Editing a nanobody against an ASCH domain protein

The surface this nanobody covers runs from a pair of target loops, across the edge of a strand, to a helix bearing both greasy and charged side chains. The target is an ASCH domain-containing protein from Rhodobacterales. Every structure and outcome here comes from computation, and no affinity has been measured.

Target sequence: MTNRHKMTFVNPTFHPGLNITVRHGDKWARLARIGDLIEIDGPEGVISAPVAGLLHCAEIADIPDGIMALEHDTDARNHTGLRRILDDIYGPTDSGLREVTVVFLTIE

Starting nanobody: DVQLQESGGGSVQAGGSLTLSCTASGLIYIIEGMGWYRQAPGKERELIATISSGGTTNYKDSVQGRFIITRDNTGDNTKSTVTLQMNRLKPEDTAVYYCNTQLKSSDKQTWGQGTRVTVSS

Predicted starting complex, target first:
């Protein structure tokens, strides 16, 4: 079954082809499946982008460097920066591990 | 830990100009981007302009060339101000204008309370 999910992007600056967004926790890994549609608010209406993949990581360090490089925000493009951002938003974790989900999106 | 304060709304005749401001305060470096939405009576809220932390802008076609979004982080590392310069205003631009931001790598958003813009013919 193909589901539709709304995902927050305030300034969606996608390039054609494969894009990623890294999100805190496992929410997106539980809600979404490959082939589902992500609905994104854009200036010209809702953009629908298929989920091309999901990578659920128990720890930020488990994200491969090559995948991290696809993030357009230079502050979040490396493991140290992403951890600091998420620690500042959500507080430090009890375990020292920061769970994340990488959502792969295809943009035409 | 980010708060938004909007200002600058009001009434103007068609063809006139207004400048809206939105000041984000708190942990500014965690902001992915800031944007302006508007909602006319009886209509859905619509995204009209965005600016990324890196300065990339996007505009709805109906405001392209008339509205200019800029961001200024000068003076205070704990504040970031985004302005929306609205030129050649039309009665169709009458709406409540909302400032919005998203936190990096997060589903979290923050919204302003809205500022009313009325454009009379």
């Amino acid at each position: 079954m193909t589901n539709r999910h709304k995902m927050t992007f305030v300034n969606p600056t996608f390039h054609p082809g494969l894009n990623i967004t890294v999100r805190h926790g496992d929410k997106w890994a539980r809600l979404a499946r490959i082939g589902d549609l992500i609905e994104i608010d854009g200036p010209e209406g809702v953009i629908s982008a298929p989920v091309a993949g999901l990578l659920h990581c128990a720890e930020i360090a488990d994200i491969p460097d090559g995948i991290m490089a696809l993030e357009h925000d230079t502050d979040a493009r490396n493991h140290t920066g992403l951890r600091r951002i998420l620690d500042d938003i959500y507080g430090p974790t009890d375990s020292g591990l920061r769970e994340v989900t990488v959502v792969f999106l295809t943009i035409e | 830990d980010v708060q938004l304060q909007e200002s600058g709304g009001g009434s103007v005749q068609a063809g006139g100009s207004l400048t809206l401001s939105c000041t984000a305060s708190g942990l500014i470096y965690i902001i992915e981007g800031m944007g302006w939405y508007r909602q006319a009576p009886g209509k859905e809220r619509e995204l009209i302009a965005t600016i990324s932390s890196g300065g990339t802008t996007n505009y709805k076609d109906s405001v392209q060339g008339r509205f200019i979004i800029t961001r200024d982080n000068t003076g205070d590392n704990t504040k970031s101000t985004v302005t929306l310069q609205m030129n050649r205003l039309k009665p169709e631009d009458t709406a409540v204008y909302y400032c919005n931001t998203q936190l990096k790598s997060s589903d979290k958003q923050t919204w302003g309370q809205g500022t009313r813009v009325t454009v009379s013919s």

Residues are numbered sequentially along each chain, not by an antibody scheme. Each step edits the binder and is compared with the best design so far.

Does Asn58 to Lys, in CDR2, weaken the interaction? No, the predicted interaction tightens, and the edit is kept. Asn58 hydrogen-bonds to target Asn11, whereas lysine lies against target Pro43 and Glu44. Binder Asp61 also loses its contact with Glu44, a pairing of like charges. A positive side chain probably suits this acidic spot, although no salt bridge appears.

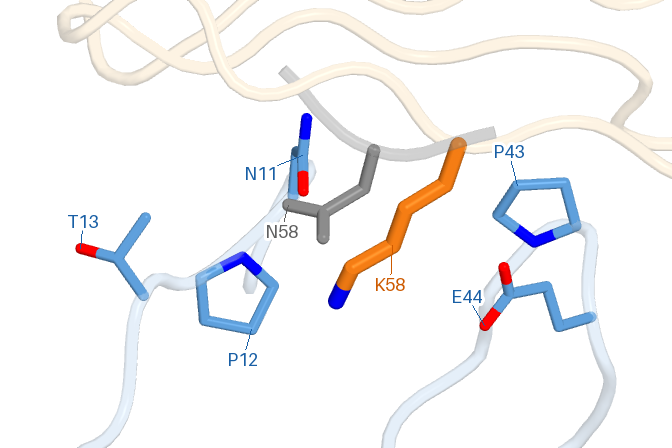
Asn58 to Lys near target Asn11, Pro43 and Glu44, with the old side chain gray, the new one orange and target residues blue. Only one of the repeated predictions is pictured each time, with dashes for its possible hydrogen bonds; the description keeps to bonds found in a majority of the models.

Do Tyr29 to Phe in CDR1 and Gln102 to Lys in CDR3 together give better affinity? No, predicted affinity is far poorer, and both are dropped. Tyr29 hydrogen-bonds to target Asp88, and Gln102 to the backbone of target Thr8 and Val10. The variant cannot be placed reliably on the target. Losing these bonds may be why, but neither edit can be singled out.

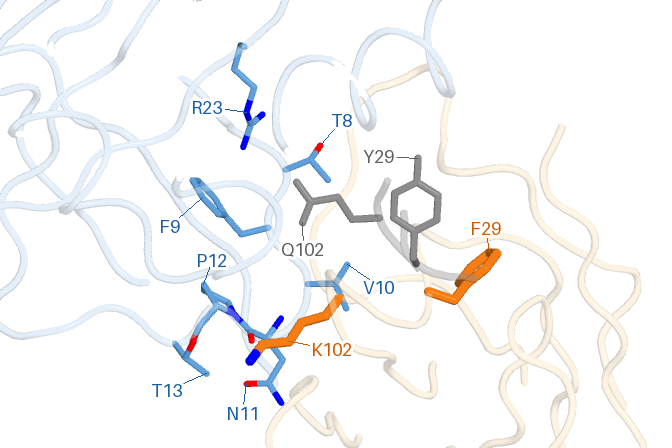
Tyr29 to Phe and Gln102 to Lys, overlaid on the earlier pose, with target Thr8, Phe9 and Val10.

Does Tyr29 to Met alone make a better or a worse binder? A worse one, by prediction, so tyrosine stays. Besides bonding to target Asp88, tyrosine rests against Arg84 and Ile85 on the same helix. Methionine merely grazes target Asp75, suggesting that the helix is better served by a ring with a polar tip.

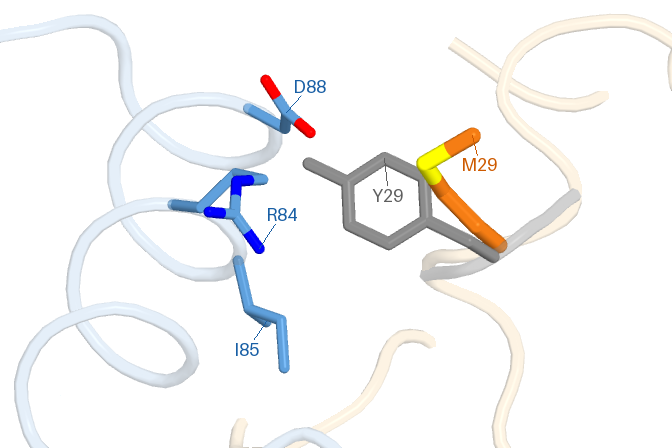
Tyr29 to Met beside target Arg84, Ile85 and Asp88.

Is binding enhanced by Leu103 to Tyr, in CDR3? Yes, modelled binding is enhanced, and the edit is carried forward. Both side chains lean on target Ile89, which the broad ring may cover better. Nearby, binder Ser106 gains a hydrogen bond to target Tyr90, and binder Gln102 trades a bond to target Val10 for one to Thr8.

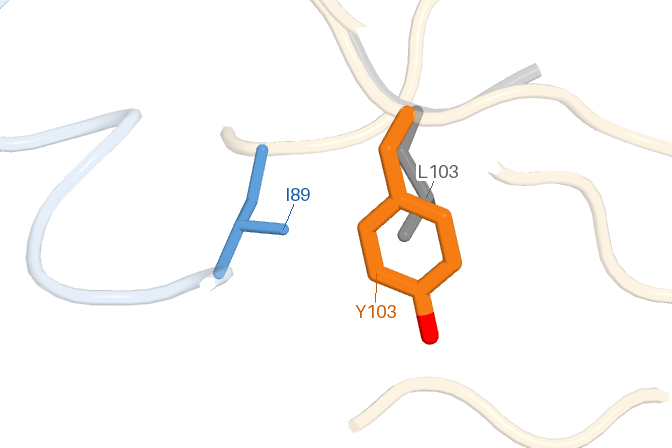
Leu103 to Tyr beside target Ile89.

How would Tyr103 to Ser change the interaction? It is expected to weaken it greatly, so Tyr103 remains. With serine replacing the ring on target Ile89, no dependable pose emerges. A small polar side chain presumably cannot cover that hydrophobic surface.

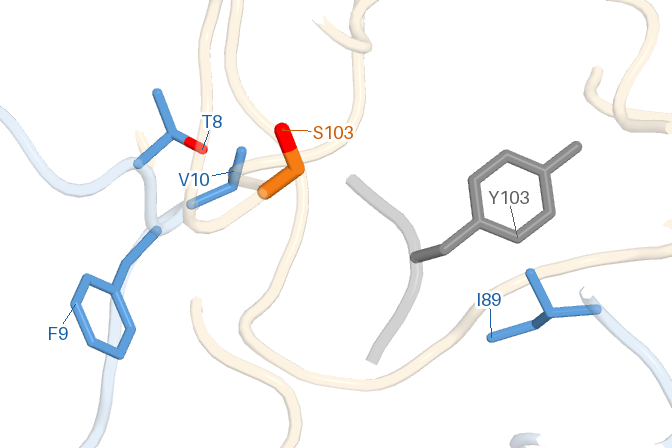
Tyr103 to Ser, overlaid on the earlier pose, with target Phe9, Val10 and Ile89.

How does Gly33 to Phe, in CDR1, alter the interaction? It leaves the predicted strength about the same and is not adopted. Glycine only brushes target Val10, while phenylalanine spreads over target Asn11, Pro12 and Thr13. However, binder Thr50 loses its backbone hydrogen bond to Asn11, and binder Ser52 its contact there, so gains and losses may cancel.

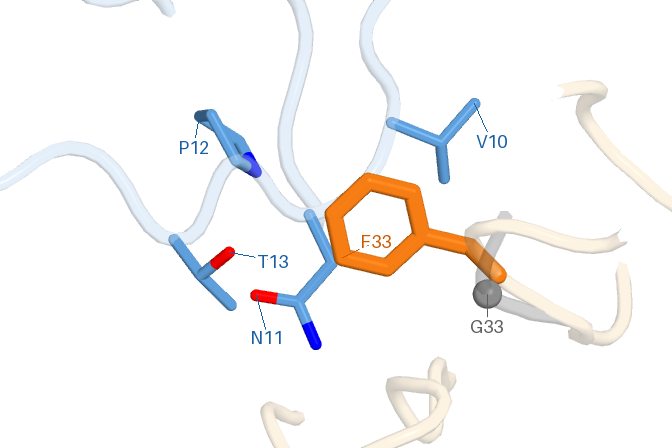
Gly33 to Phe beside target Val10, Asn11, Pro12 and Thr13.

Does Lys58 to Trp weaken the interaction? Yes, it weakens the computed interaction, and lysine is retained. Tryptophan keeps contact with target Pro43 and bonds to the backbone of target Gly42, but leaves Glu44. Framework Leu47 of the binder also loses touch with Gly42 and Pro43. The ring seems to displace a neighbour while giving up a useful charge.

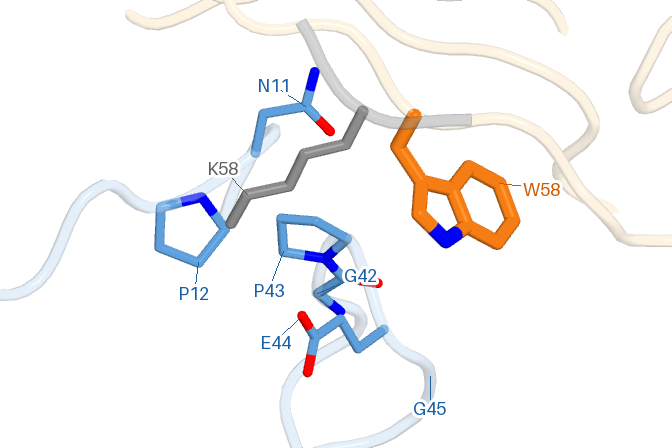
Lys58 to Trp near target Gly42, Pro43 and Glu44.

Does Thr50 to Asn, in CDR2, give better affinity? No, predicted affinity is poorer, so threonine stays. Thr50 hydrogen-bonds to target Asn11 through both side chain and backbone and touches target Pro43. Asparagine bonds to the backbone of target Val10 instead, and binder Lys58 comes away from Pro43 and Glu44. Compact threonine apparently fits better between the two target loops.

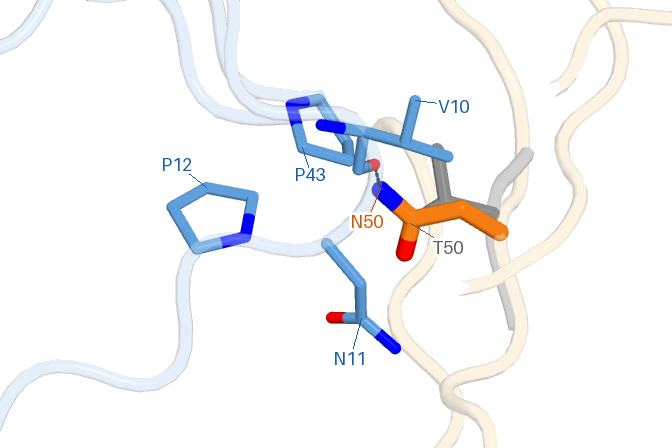
Thr50 to Asn among target Val10, Asn11 and Pro43.

Does Glu32 to Tyr, in CDR1, make a better or a worse binder? A far worse one, the prediction says, and the edit is discarded. Glu32 sits near target Asp73, so the edit removes a clash of like charges, yet the variant finds no convincing position. The contacts do not explain this, though the ring may be too bulky.

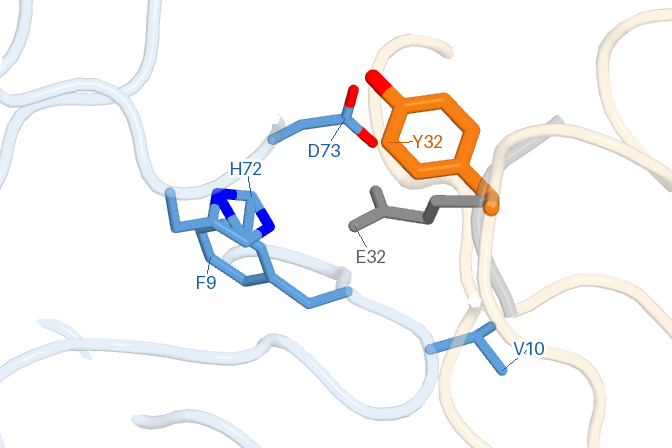
Glu32 to Tyr, overlaid on the earlier pose, near target Val10, His72 and Asp73.

Is binding enhanced by Ser106 to Asp, in CDR3? No, predicted binding is diminished, and the edit is left behind. Both residues touch and hydrogen-bond to target Tyr90, but aspartate loses the backbone hydrogen bond to target Arg23. A charge may be awkward in this spot.

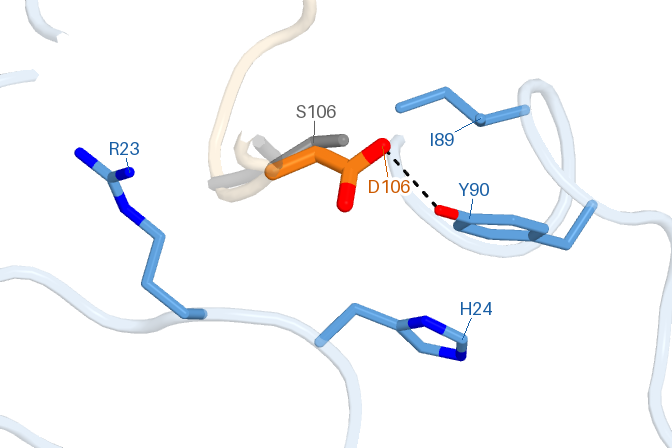
Ser106 to Asp near target Arg23 and Tyr90.

How would Ser106 to Thr change the interaction? It is predicted to strengthen it, and this becomes the best design so far. Threonine preserves the backbone bond to target Arg23 and still lies against target Tyr90, though without a hydrogen bond to it. Its extra methyl group may improve the fit or steady the loop.

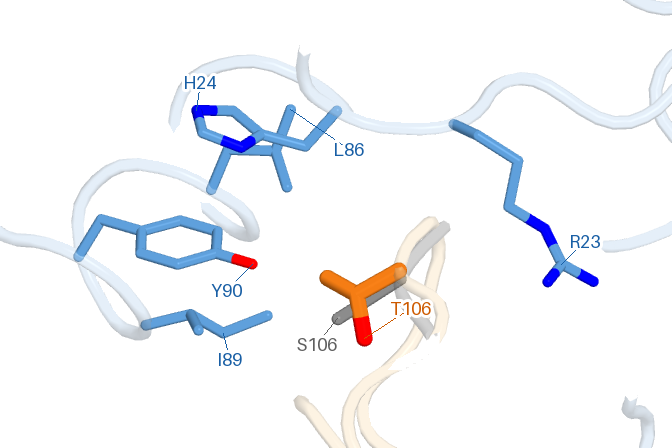
Ser106 to Thr near target Arg23, Leu86, Ile89 and Tyr90.

How does Tyr59 to Pro, in CDR2, alter the interaction? The modelled interaction is diminished, so tyrosine stays. Tyr59 only skims target Pro43 and Glu44, and proline makes no lasting contact. Binder Lys60 also leaves Pro43, and binder Thr50 fits less closely against target Asn11. Proline probably distorts the backbone that positions them.

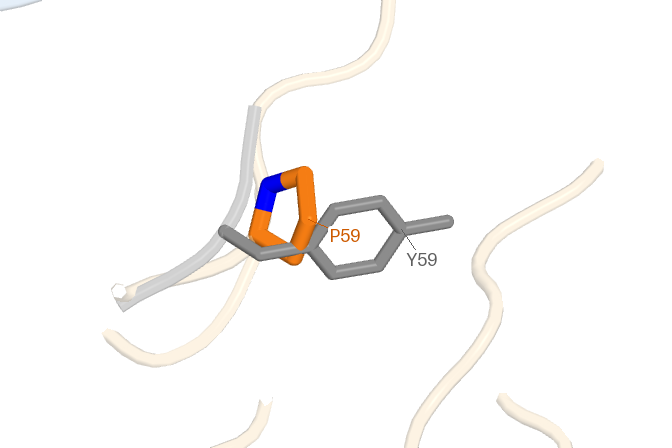
Tyr59 to Pro, with the old binder overlaid on the new pose and no target residue near enough to draw.

Do Asn100 to Gln and Ser105 to Phe, both in CDR3, weaken the interaction? No, the computed interaction tightens, and both are kept. Position 100 hardly reaches target Val10 before or after. Phe105 retains serine's backbone hydrogen bond with target His24 and settles among target Val22, Ala76, Leu82, Ile85 and Leu86. Filling this hydrophobic pocket is a plausible explanation, but neither edit is tested alone.

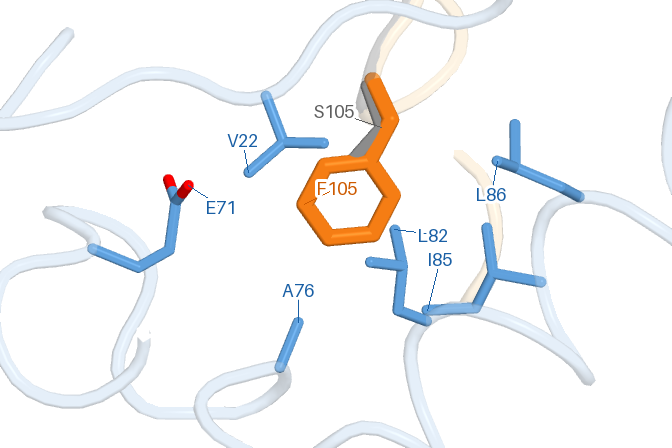
Ser105 to Phe among target Val22, Ala76, Leu82, Ile85 and Leu86.

Does Tyr103 to His give better affinity? No, expected affinity is poorer, and Tyr103 is retained. Histidine still meets target Ile89, but binder Phe105 loses contact with target Leu86, and binder Thr50 its backbone bond to target Asn11. As with serine, a smaller, more polar residue seems to suit this site less well.

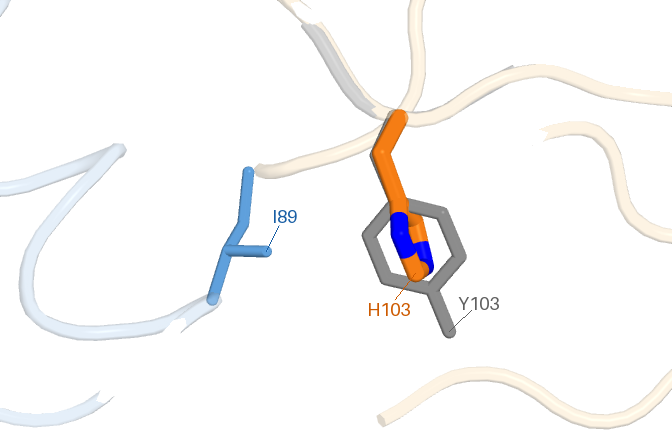
Tyr103 to His beside target Ile89.

Do Glu32 to Trp and Thr50 to Phe together make a better or a worse binder? A much worse one is predicted, and neither is kept. Glu32 by now hydrogen-bonds to the backbone of target Val10, while tryptophan only rests against Val10 and Asn11. Phe50 loses all of threonine's steady contacts, and binder Ser52 and Thr56 let go of target Asn11. The polar network on this loop appears to unravel, though the edits' shares cannot be separated.

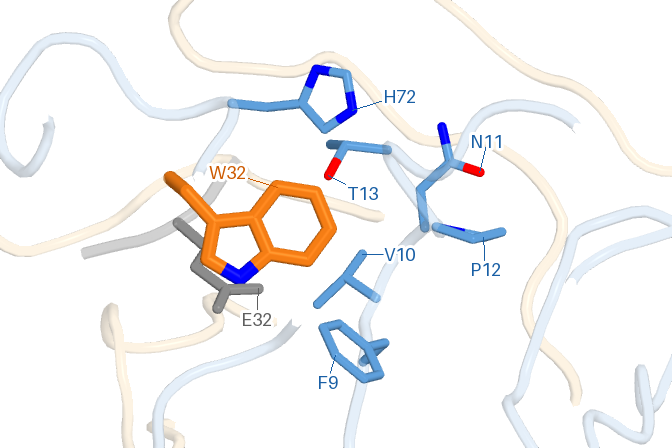
Glu32 to Trp near target Val10, Asn11 and His72.

Is binding enhanced by Ile30 to Gly in CDR1 together with Thr101 to Asp in CDR3? No, predicted binding is sharply diminished, and both are dropped. Ile30 nestles against target Ile85 and Ile89, while Thr101 has only glancing contact with target Val10. The variant yields no trustworthy complex, which could reflect the lost hydrophobic contact, the new charge or both.

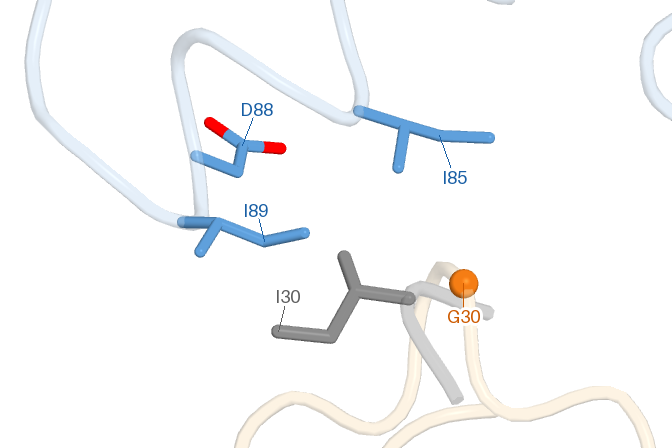
Ile30 to Gly, overlaid on the earlier pose, beside target Ile85, Asp88 and Ile89.

How would Gln109 to His, in CDR3, change the interaction? It would weaken it, according to the prediction, so glutamine stays. Gln109 just reaches target Thr8, histidine holds no stable contact, and binder Thr50 slips off target Val10. These small changes do not clearly account for the result.

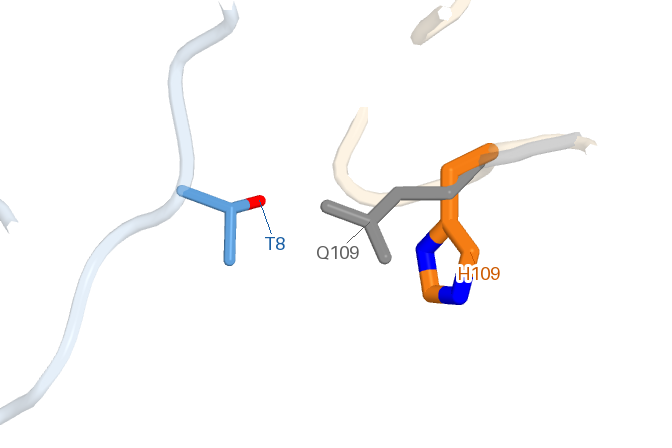
Gln109 to His near target Thr8.

The best design overall carries Asn58 to Lys, Asn100 to Gln, Leu103 to Tyr, Ser105 to Phe and Ser106 to Thr. It is predicted to bind far better than the starting nanobody, and its interface is modelled with confidence.

Final nanobody: DVQLQESGGGSVQAGGSLTLSCTASGLIYIIEGMGWYRQAPGKERELIATISSGGTTKYKDSVQGRFIITRDNTGDNTKSTVTLQMNRLKPEDTAVYYCQTQYKFTDKQTWGQGTRVTVSS

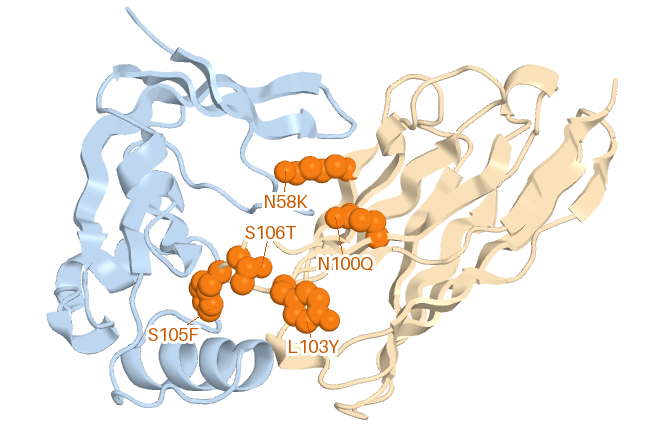
The whole final complex, with the target pale blue, the binder pale orange and side chains that differ from the start as orange spheres.

The predictions favor a binder that covers the target's helix with hydrophobic side chains: Tyr103 and Ile30 on target Ile89, Phe105 in the pocket between target Val22 and Leu86, and Tyr29 bonding to target Asp88. The support for Ile30 and Phe105 comes from paired edits. Binder position 106 suits a small neutral threonine, with the CDR3 backbone bonded to target Arg23 and His24.

On the target's loops, the predictions favor polar partners: binder Thr50 at Asn11, Glu32 at Val10, Gln102 at Thr8 and a positive Lys58 beside Glu44. Salt bridges from binder Lys104 to target Asp73, and from binder Asp107 to target Arg23 and Lys27, complete the interface but are never tested by an edit. The changes to avoid are rings at binder positions 32 and 58, methionine at 29, asparagine at 50, proline at 59, smaller polar residues at 103, aspartate at 106 and histidine at 109.